Mutating a minibinder against a YCII-related domain-containing protein

The target, a YCII-related domain-containing protein from Actinomycetes: MGTYLVLIYDDETRFADTPPEVMADMHEKHVAFIANNKAAIRGGAQLDTSDTATTIRQTEGGVTVTDGTFLETKEVLGGYYVIEAADYDEALALAKQVPSVYGAVEVWPQREMGPDLQTGQ

The starting binder, a minibinder of 93 residues: DRRERILRRALRLARREVLRRLRRRAYRFAGYRYRADARIFKGVVVVDVDVRLDRDGDGDFDDRRGRIRYLFFYDVDDVDNSDHPPVMFPFSR

Predicted complex (target, then binder):
């Protein structure tokens, strides 16, 4: 069993011109994913637009703080889920249900740090 | 009834969270309009929020670029007993 991060990327600049029925279909797919898989979902959030992000960098001269995302990409991070799955294949099967209109969904295994420190033995 | 109480509470929780987020936005707006609907599906309360911003102060709330959609999801069994915002799940705007 493991924890996986599902990252949802999309081109937010295209949403204003997207037909409402396309947006509604995407919303209903999120509803279905959550309702059908509630036991596996540990959390998630919709993020605000990329212009509300702040980039913080450690440099030799100190910390810099700039508005916006670190990477200048067309598709930006718009939301995420945290899921539990028996293995990576199950995590992929869950993530295939998560929609993105113009972008993609990434699945990242969380590195397990196990609270059972005796297992180091 | 219990169903009606659950839906009303979910609507109130979602509104509280949306208003908190609007206060924290990086850019300013002159006003907003708020609409929300709630329903129960397979033990999940779904609150669908539609916010329309007046960014220029001209009273035009129909500009799709000022529109923000939120989805909130609450476990139906938890909503009765919490003043805290439930877990929110991502969706596009």
């Amino acid at each position: 069993m493991g924890t996986y991060l599902v990252l949802i990327y999309d081109d937010e600049t295209r949403f204003a011109d997207t037909p409402p029925e396309v947006m509604a279909d995407m919303h209903e797919k999120h509803v279905a994913f959550i309702a059908n898989n509630k036991a596996a979902i540990r959390g998630g959030a919709q993020l605000d637009t990329s212009d509300t992000a702040t980039t913080i960098r450690q440099t030799e001269g100190g910390v810099t703080v700039t508005d916006g995302t670190f990477l200048e990409t067309k598709e930006v991070l718009g939301g995420y889920y945290v899921i539990e799955a028996a293995d990576y294949d199950e995590a992929l099967a869950l993530a295939k249900q998560v929609p993105s209109v113009y972008g993609a969904v990434e699945v990242w295994p969380q590195r397990e740090m196990g609270p059972d420190l005796q297992t180091g033995q | 009834d219990r169903r009606e109480r659950i839906l009303r509470r979910a609507l109130r929780l979602a509104r509280r969270e949306v208003l908190r987020r609007l206060r924290r936005r990086a850019y300013r707006f002159a006003g907003y309009r708020y609409r929300a609907d709630a329903r129960i599906f397979k033990g999940v309360v779904v609150v669908d929020v539609d916010v329309r911003l007046d960014r220029d102060g001209d009273g035009d709330f129909d500009d799709r670029r000022g529109r923000i959609r939120y989805l909130f999801f609450y476990d139906v069994d938890d909503v009765d007993n919490s003043d805290h915002p439930p877990v929110m799940f991502p969706f596009s705007r």

The site comprised a target helix bearing H27, H30, V31, I34 and A35, a strand running from G43 to Q46, and nearby strand residues such as Y81. Charged target residues, including E28, K38 and D48, offered partners for salt bridges. All structures and binding outcomes described here were predicted from computer models of the complex, and none was measured.

Round 1. The binder received R to F at position 39, in its first strand, and P to H at position 90, in its C-terminal loop. R39 had formed a salt bridge with target E28, and P90 had rested on target Q46. The pair made predicted binding weaker and was discarded. The variant could not be placed reliably on the target, so no new contacts were available to explain the result.

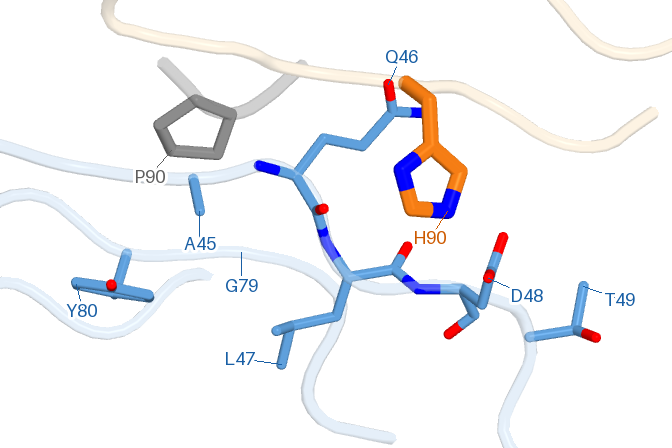
P to H at position 90, laid onto the earlier pose near target A45, Q46 and L47, with the old side chain gray, the new one orange and target residues blue. In every panel, a dashed line is a polar contact in that particular model; some don't hold up in repeat predictions, and the text doesn't count them.

Round 2. The mutations were F to V at position 73, in the third strand, and V to I at position 87, in the C-terminal loop. F73 had lain against target V31 and I34, and V87 against target G43. In terms of predicted binding, the variant was superior to the starting design, and both mutations were kept. V73 retained the contact with target I34, I87 grazed target G44, and binder K42 lost its contacts with target A35 and N36. The contacts did not readily explain the gain, and neither mutation could be credited alone.

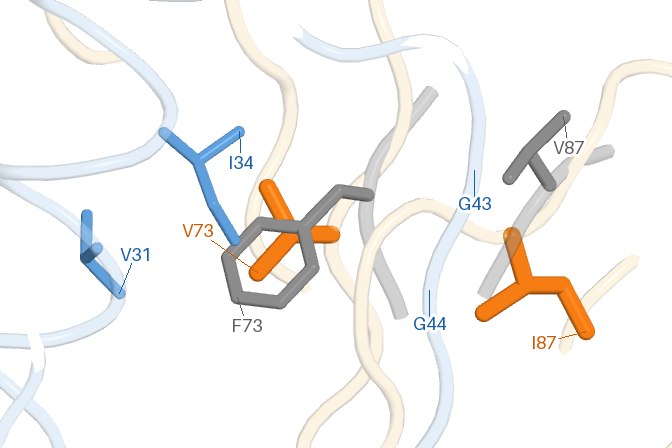
F to V at position 73 and V to I at position 87, with target V31, I34, G43 and G44.

Round 3. R to Q at position 39 was paired with F to M at loop position 91. R39 had bridged to target E28, while F91 had touched target H27 and made a backbone hydrogen bond to target Q46. The mutations compromised predicted affinity and were dropped. Q39 found no lasting partner, and M91 lay against target M26 and H27. Loss of the charge pair, the aromatic ring or both may have been responsible.

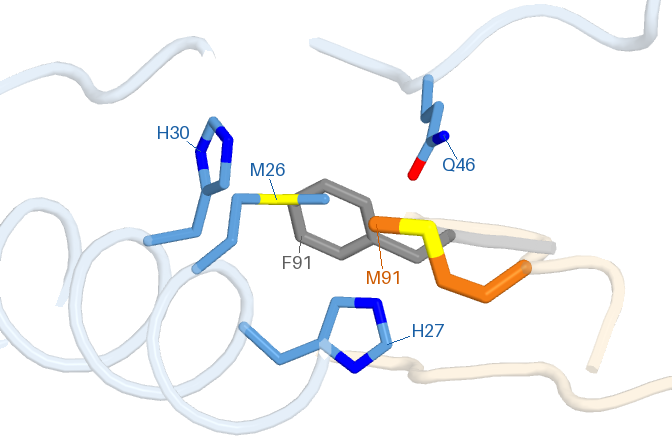
F to M at position 91, with target M26, H27, H30 and Q46.

Round 4. The loop received F to W at position 89 and P to K at position 90. F89 had contacted target H30, I34 and Y81, and P90 had contacted target A45. Grafting these onto the best design so far loosened its modeled grip, so neither was kept. W89 spread across target I8, H30, A45, Q46, G79 and Y81, and K90 made a backbone hydrogen bond to target Q46. The broader contact perhaps failed to repay the cost of fitting a larger ring or giving up proline's rigidity.

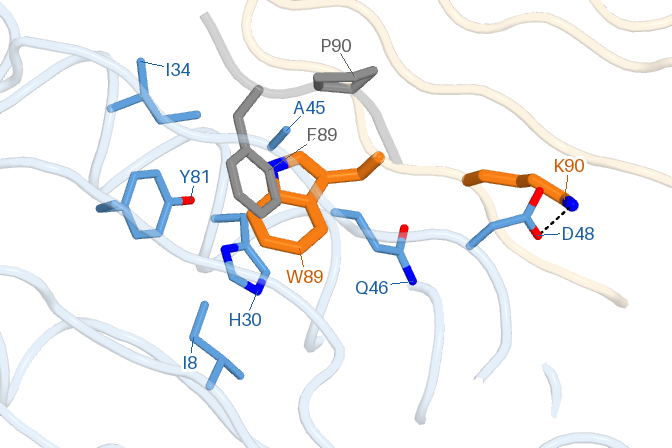
F to W at position 89 and P to K at position 90, with the old binder laid onto the new pose near target H30, Q46 and Y81.

Round 5. The only mutation was F to V at position 89, replacing the ring that had lain against target H30, I34 and Y81. With it applied, predicted binding went up greatly, and V89 was carried forward. The valine touched only target H30, but its neighbors gained. Binder I87 reached target I34 and I41, binder M88 formed a backbone-to-backbone hydrogen bond with target A45, and binder P90 now sat against target Y81. Removing the ring probably let the whole loop settle along the target strand.

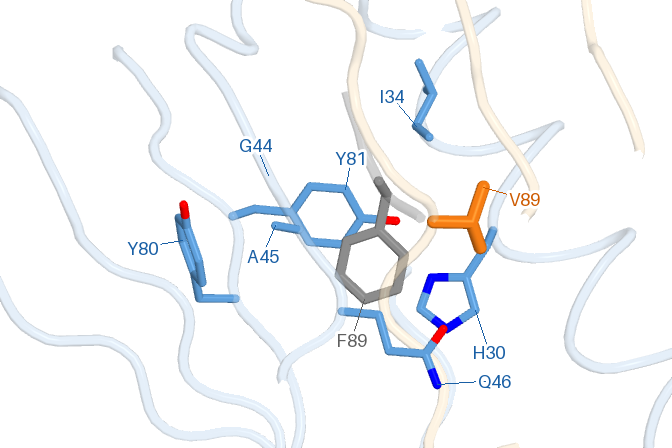
F to V at position 89, with target H30, I34, A45 and Y81.

Round 6. R to E at position 93 reversed the charge of the binder's terminal side chain, which had leaned on target F15. For binding, the variant was predicted to be inferior to the best design so far, and it was set aside. E93 merely brushed target M23. A long, positive side chain probably suited the aromatic ring of target F15 better than a shorter, negative one.

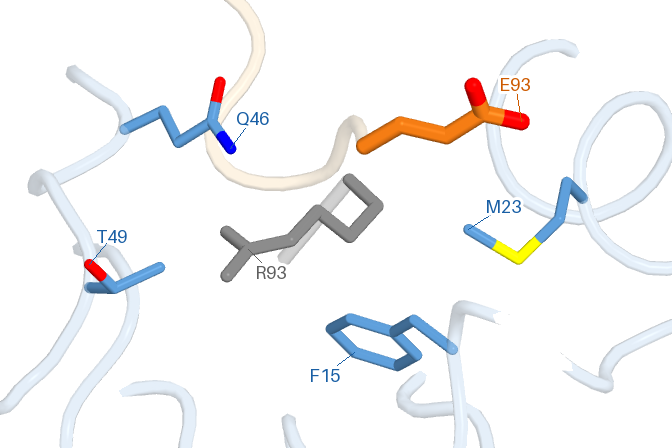
R to E at position 93, with target F15, M23, Q46 and T49.

Round 7. This round combined V to F at position 73, V to I at loop position 79 and S to V at loop position 92. V73 had touched target I34 and S92 target F15, while V79 had no regular partner. The mutations severely compromised predicted affinity and were rejected. F73 contacted target V31 and I34, I79 stayed unengaged, and V92 made a backbone hydrogen bond to target Q46. Binder M88 lost its backbone bonds to target G44 and A45, and binder I87 left target I34, suggesting that the loop had been unseated.

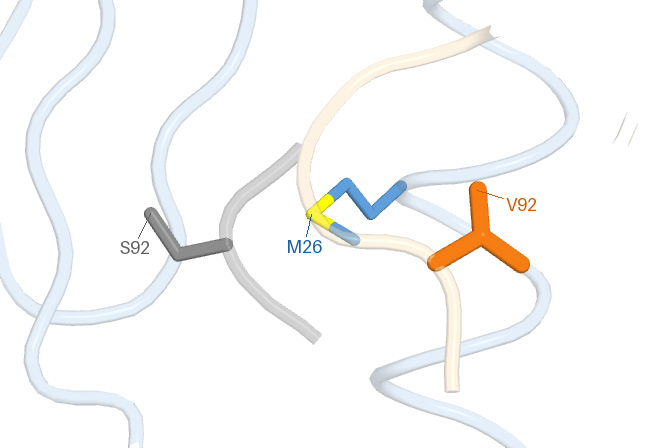
S to V at position 92, with the old binder laid onto the new pose near target M26.

Round 8. R to F at position 25, in the first helix, accompanied I to T at position 87. R25 had formed a salt bridge with target D48, and I87 had covered target I34, I41, G43 and G44. Together they made predicted binding weaker, and neither was retained. F25 made no stable contact, T87 touched target I34, G44 and Y81, and binder M88 lost its backbone bond to target Q46. Either the broken salt bridge or a polar group on a hydrophobic patch could have caused the decline.

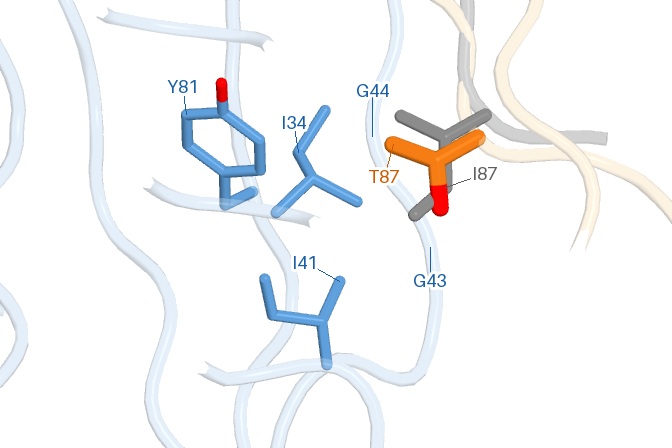
I to T at position 87, with target I34, I41, G43, G44 and Y81.

Round 9. The mutations were V to M at position 46, in the second strand, V to F at position 73 and P to Q at position 90. V46 had touched target V31, and V73 target I34. P90 had nestled among target I8, H30, A45, G79 and Y81. Grafting the set onto the best design so far greatly loosened its predicted grip, and the set was abandoned. No trustworthy bound arrangement emerged, so crowding at the target helix and loss of the proline's fit remained conjectures.

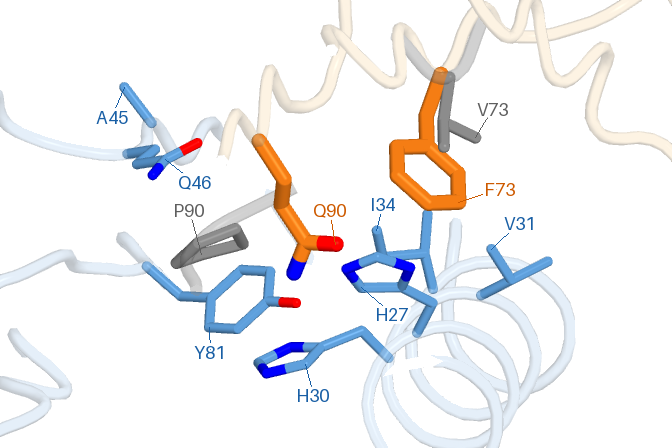
P to Q at position 90 and V to F at position 73, laid onto the earlier pose near target H30, V31, I34 and Y81.

Round 10. V to F at position 73 was joined by I to F at position 87 and M to Y at position 88. V73 and I87 had shared target I34, and the M88 backbone had paired with that of target G44, A45 and Q46. With these applied, predicted binding went down sharply, and the round 5 design stood. F73 and F87 both contacted target I34, while Y88 kept a hydrogen bond only to target Q46. The added bulk probably disturbed the backbone pairing.

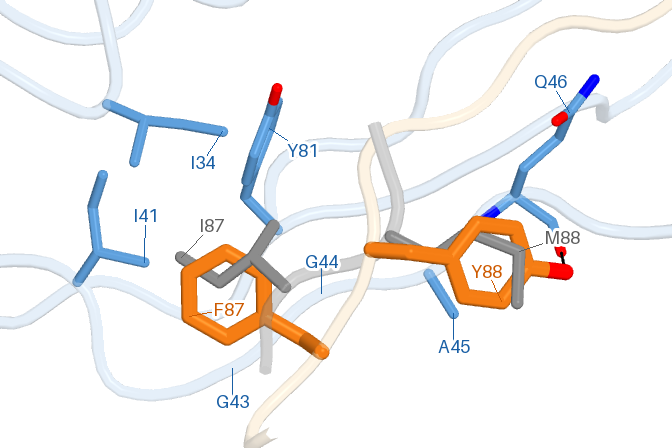
I to F at position 87 and M to Y at position 88, with target I34, I41, G44, A45 and Q46.

Round 11. F to L at position 41 altered a first-strand residue that had rested on target V31 and A35. In modeled binding, the variant was inferior to the best design so far, so F41 stayed. L41 only skimmed the same residues. In this design, the smaller leucine apparently covered the target helix less well than the flat ring.

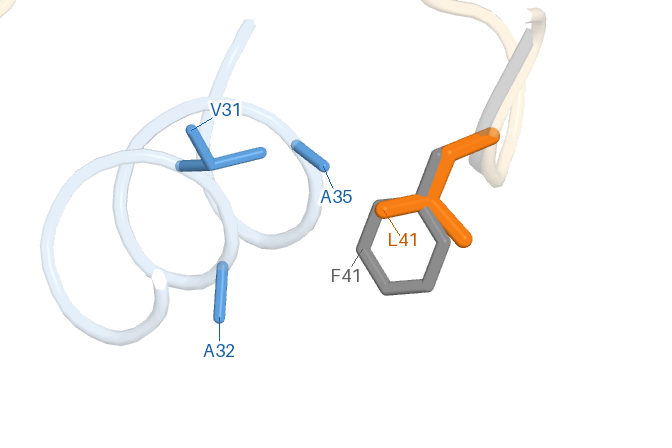
F to L at position 41, with target V31, A32 and A35.

Round 12. The loop received V to F at position 89, P to V at position 90 and S to D at position 92. V89 had touched target H30, P90 had occupied the pocket by target Y81, and S92 had touched target F15. The mutations compromised computed affinity and were discarded. The binder shifted, with F89 lying against target Y81 and its surroundings, V90 scarcely reaching target Q46, and I87 leaving target I34 and I41. Binder D92 also approached target D48, so charge repulsion may have compounded the rearrangement.

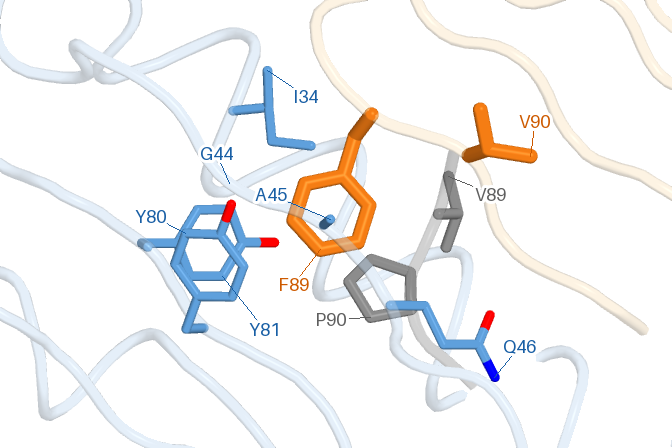
V to F at position 89 and P to V at position 90, with the old binder laid onto the new pose near target I34, Q46 and Y81.

Round 13. The mutations were V to A at position 73, I to M at position 87 and V to I at position 89. V73 had contacted target I34, I87 the patch around target I34 and I41, and V89 target H30. The combination made predicted binding much weaker and was not kept. Each new side chain preserved the old contacts, and M87 added target Y81. However, binder M88 lost its backbone bonds to target G44 and A45, which suggested that even conservative substitutions could misalign the loop.

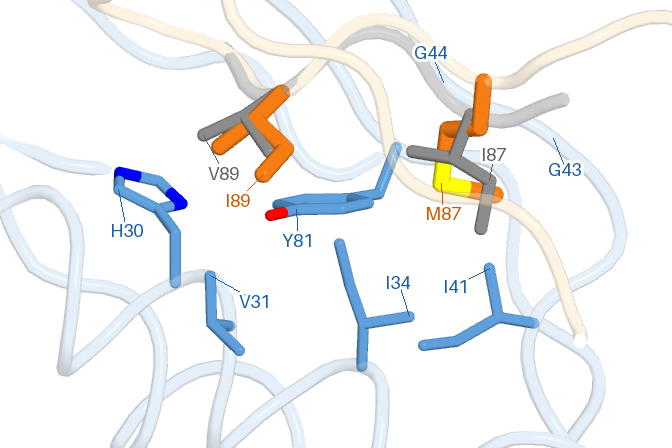
I to M at position 87 and V to I at position 89, with target H30, I34, I41, G44 and Y81.

Round 14. L to R at position 7, in the first helix, came with F to I at position 41 and V to A at position 89. L7 had no persistent target contact, F41 had touched target V31 and A35, and V89 target H30. Grafting these onto the best design so far greatly loosened its computed grip, and all were dropped. R7 remained unengaged, I41 and A89 made only glancing contacts, and binder I87 lost target I34, I41 and G43. Thinner hydrophobic packing was a plausible cause, although an effect of R7 on the fold could not be excluded.

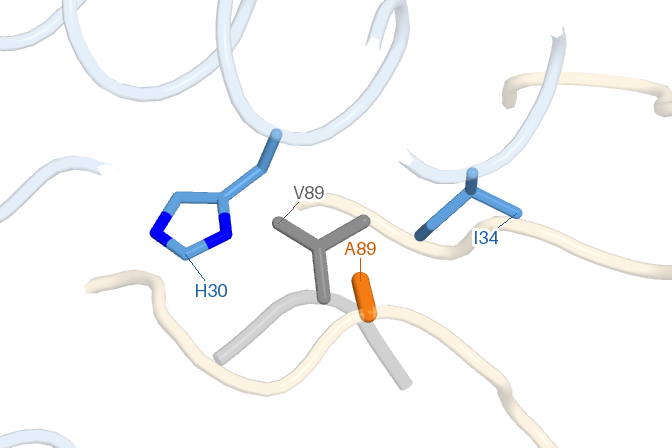
V to A at position 89, with target H30 and I34.

Round 15. This round combined L to G at position 71, in the third strand, M to E at position 88 and R to K at position 93. L71 had touched target H27, M88 had paired with the target strand, and R93 had touched target F15. With these applied, predicted binding went up, and all were carried forward. G71 hardly met target H27, which now formed a hydrogen bond with the binder's own D48, although that aspartate lay near the like-charged target E28. E88 kept the backbone bonds to target G44 and A45, while K93 contacted target F15 and M23 and hydrogen-bonded to target Q46. Extra room around target H27 and a better-anchored terminus may both have helped.

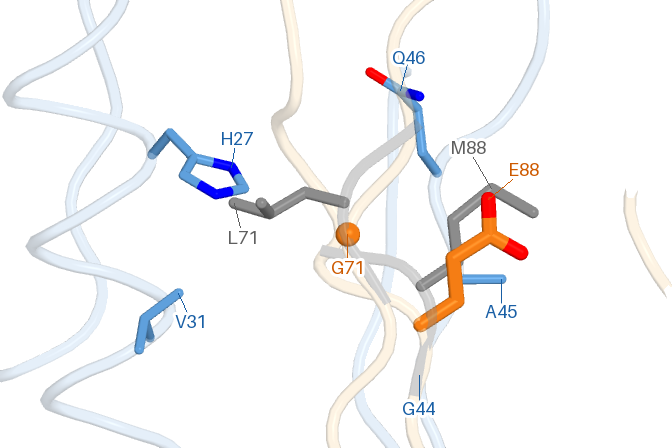
M to E at position 88 and L to G at position 71, with target H27, V31, G44, A45 and Q46.

Round 16. The mutations were A to G at position 26, in the first helix, and R to D at position 35 and F to L at position 41, both in the first strand. Only F41 had steadily contacted the target, at V31, A32 and A35. In predicted binding, the variant was about on par with the best design so far and did not replace it. L41 touched only target A35, while binder V44 gained target K38. The new background or the accompanying mutations may have offset the cost of leucine seen in round 11.

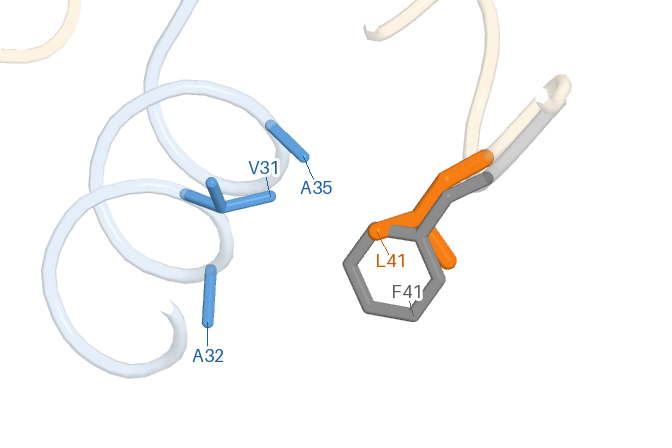
F to L at position 41, with target V31, A32 and A35.

The best design overall came from round 15 and was predicted to bind far better than the start. It carried G71, V73, I87, E88, V89 and K93.

Its sequence: DRRERILRRALRLARREVLRRLRRRAYRFAGYRYRADARIFKGVVVVDVDVRLDRDGDGDFDDRRGRIRYGFVYDVDDVDNSDHPPIEVPFSK

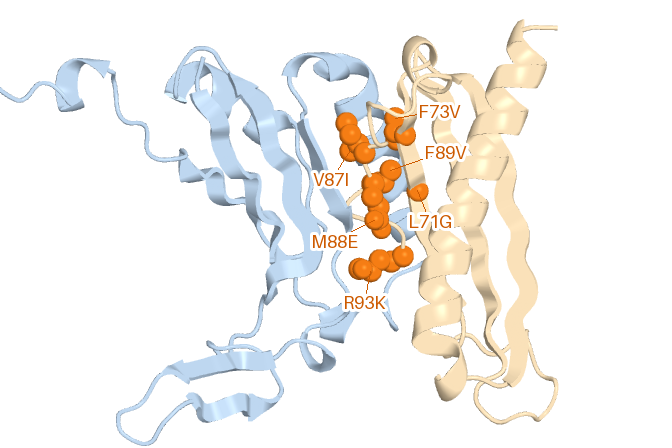
The final complex, with the target pale blue, the binder pale orange and side chains that differ from the start as orange spheres.

The predictions favored a binder whose C-terminal loop lay along the target strand, with the backbone of position 88, whether methionine or glutamate, bonded to target G44 and A45. Around it they favored isoleucine at 87 against target I34 and I41, proline at 90 by target Y81, phenylalanine at 91 against target F15, M23 and M26, and a long, positive side chain at 93. Valine in place of phenylalanine at 89 was the only gain traced to a single mutation. Elsewhere, the favored binder met the target helix with F41 and a compact V73, and kept R25 and R39 opposite target D48 and E28.

The predictions disfavored aromatic residues at binder positions 73 and 89, glutamate at 93, and replacement of P90 or either salt-bridging arginine, although most of this evidence came from combined mutations. Variants that lost the backbone pairing with target G44 and A45 were predicted to bind much more weakly, even when their side chains found additional contacts.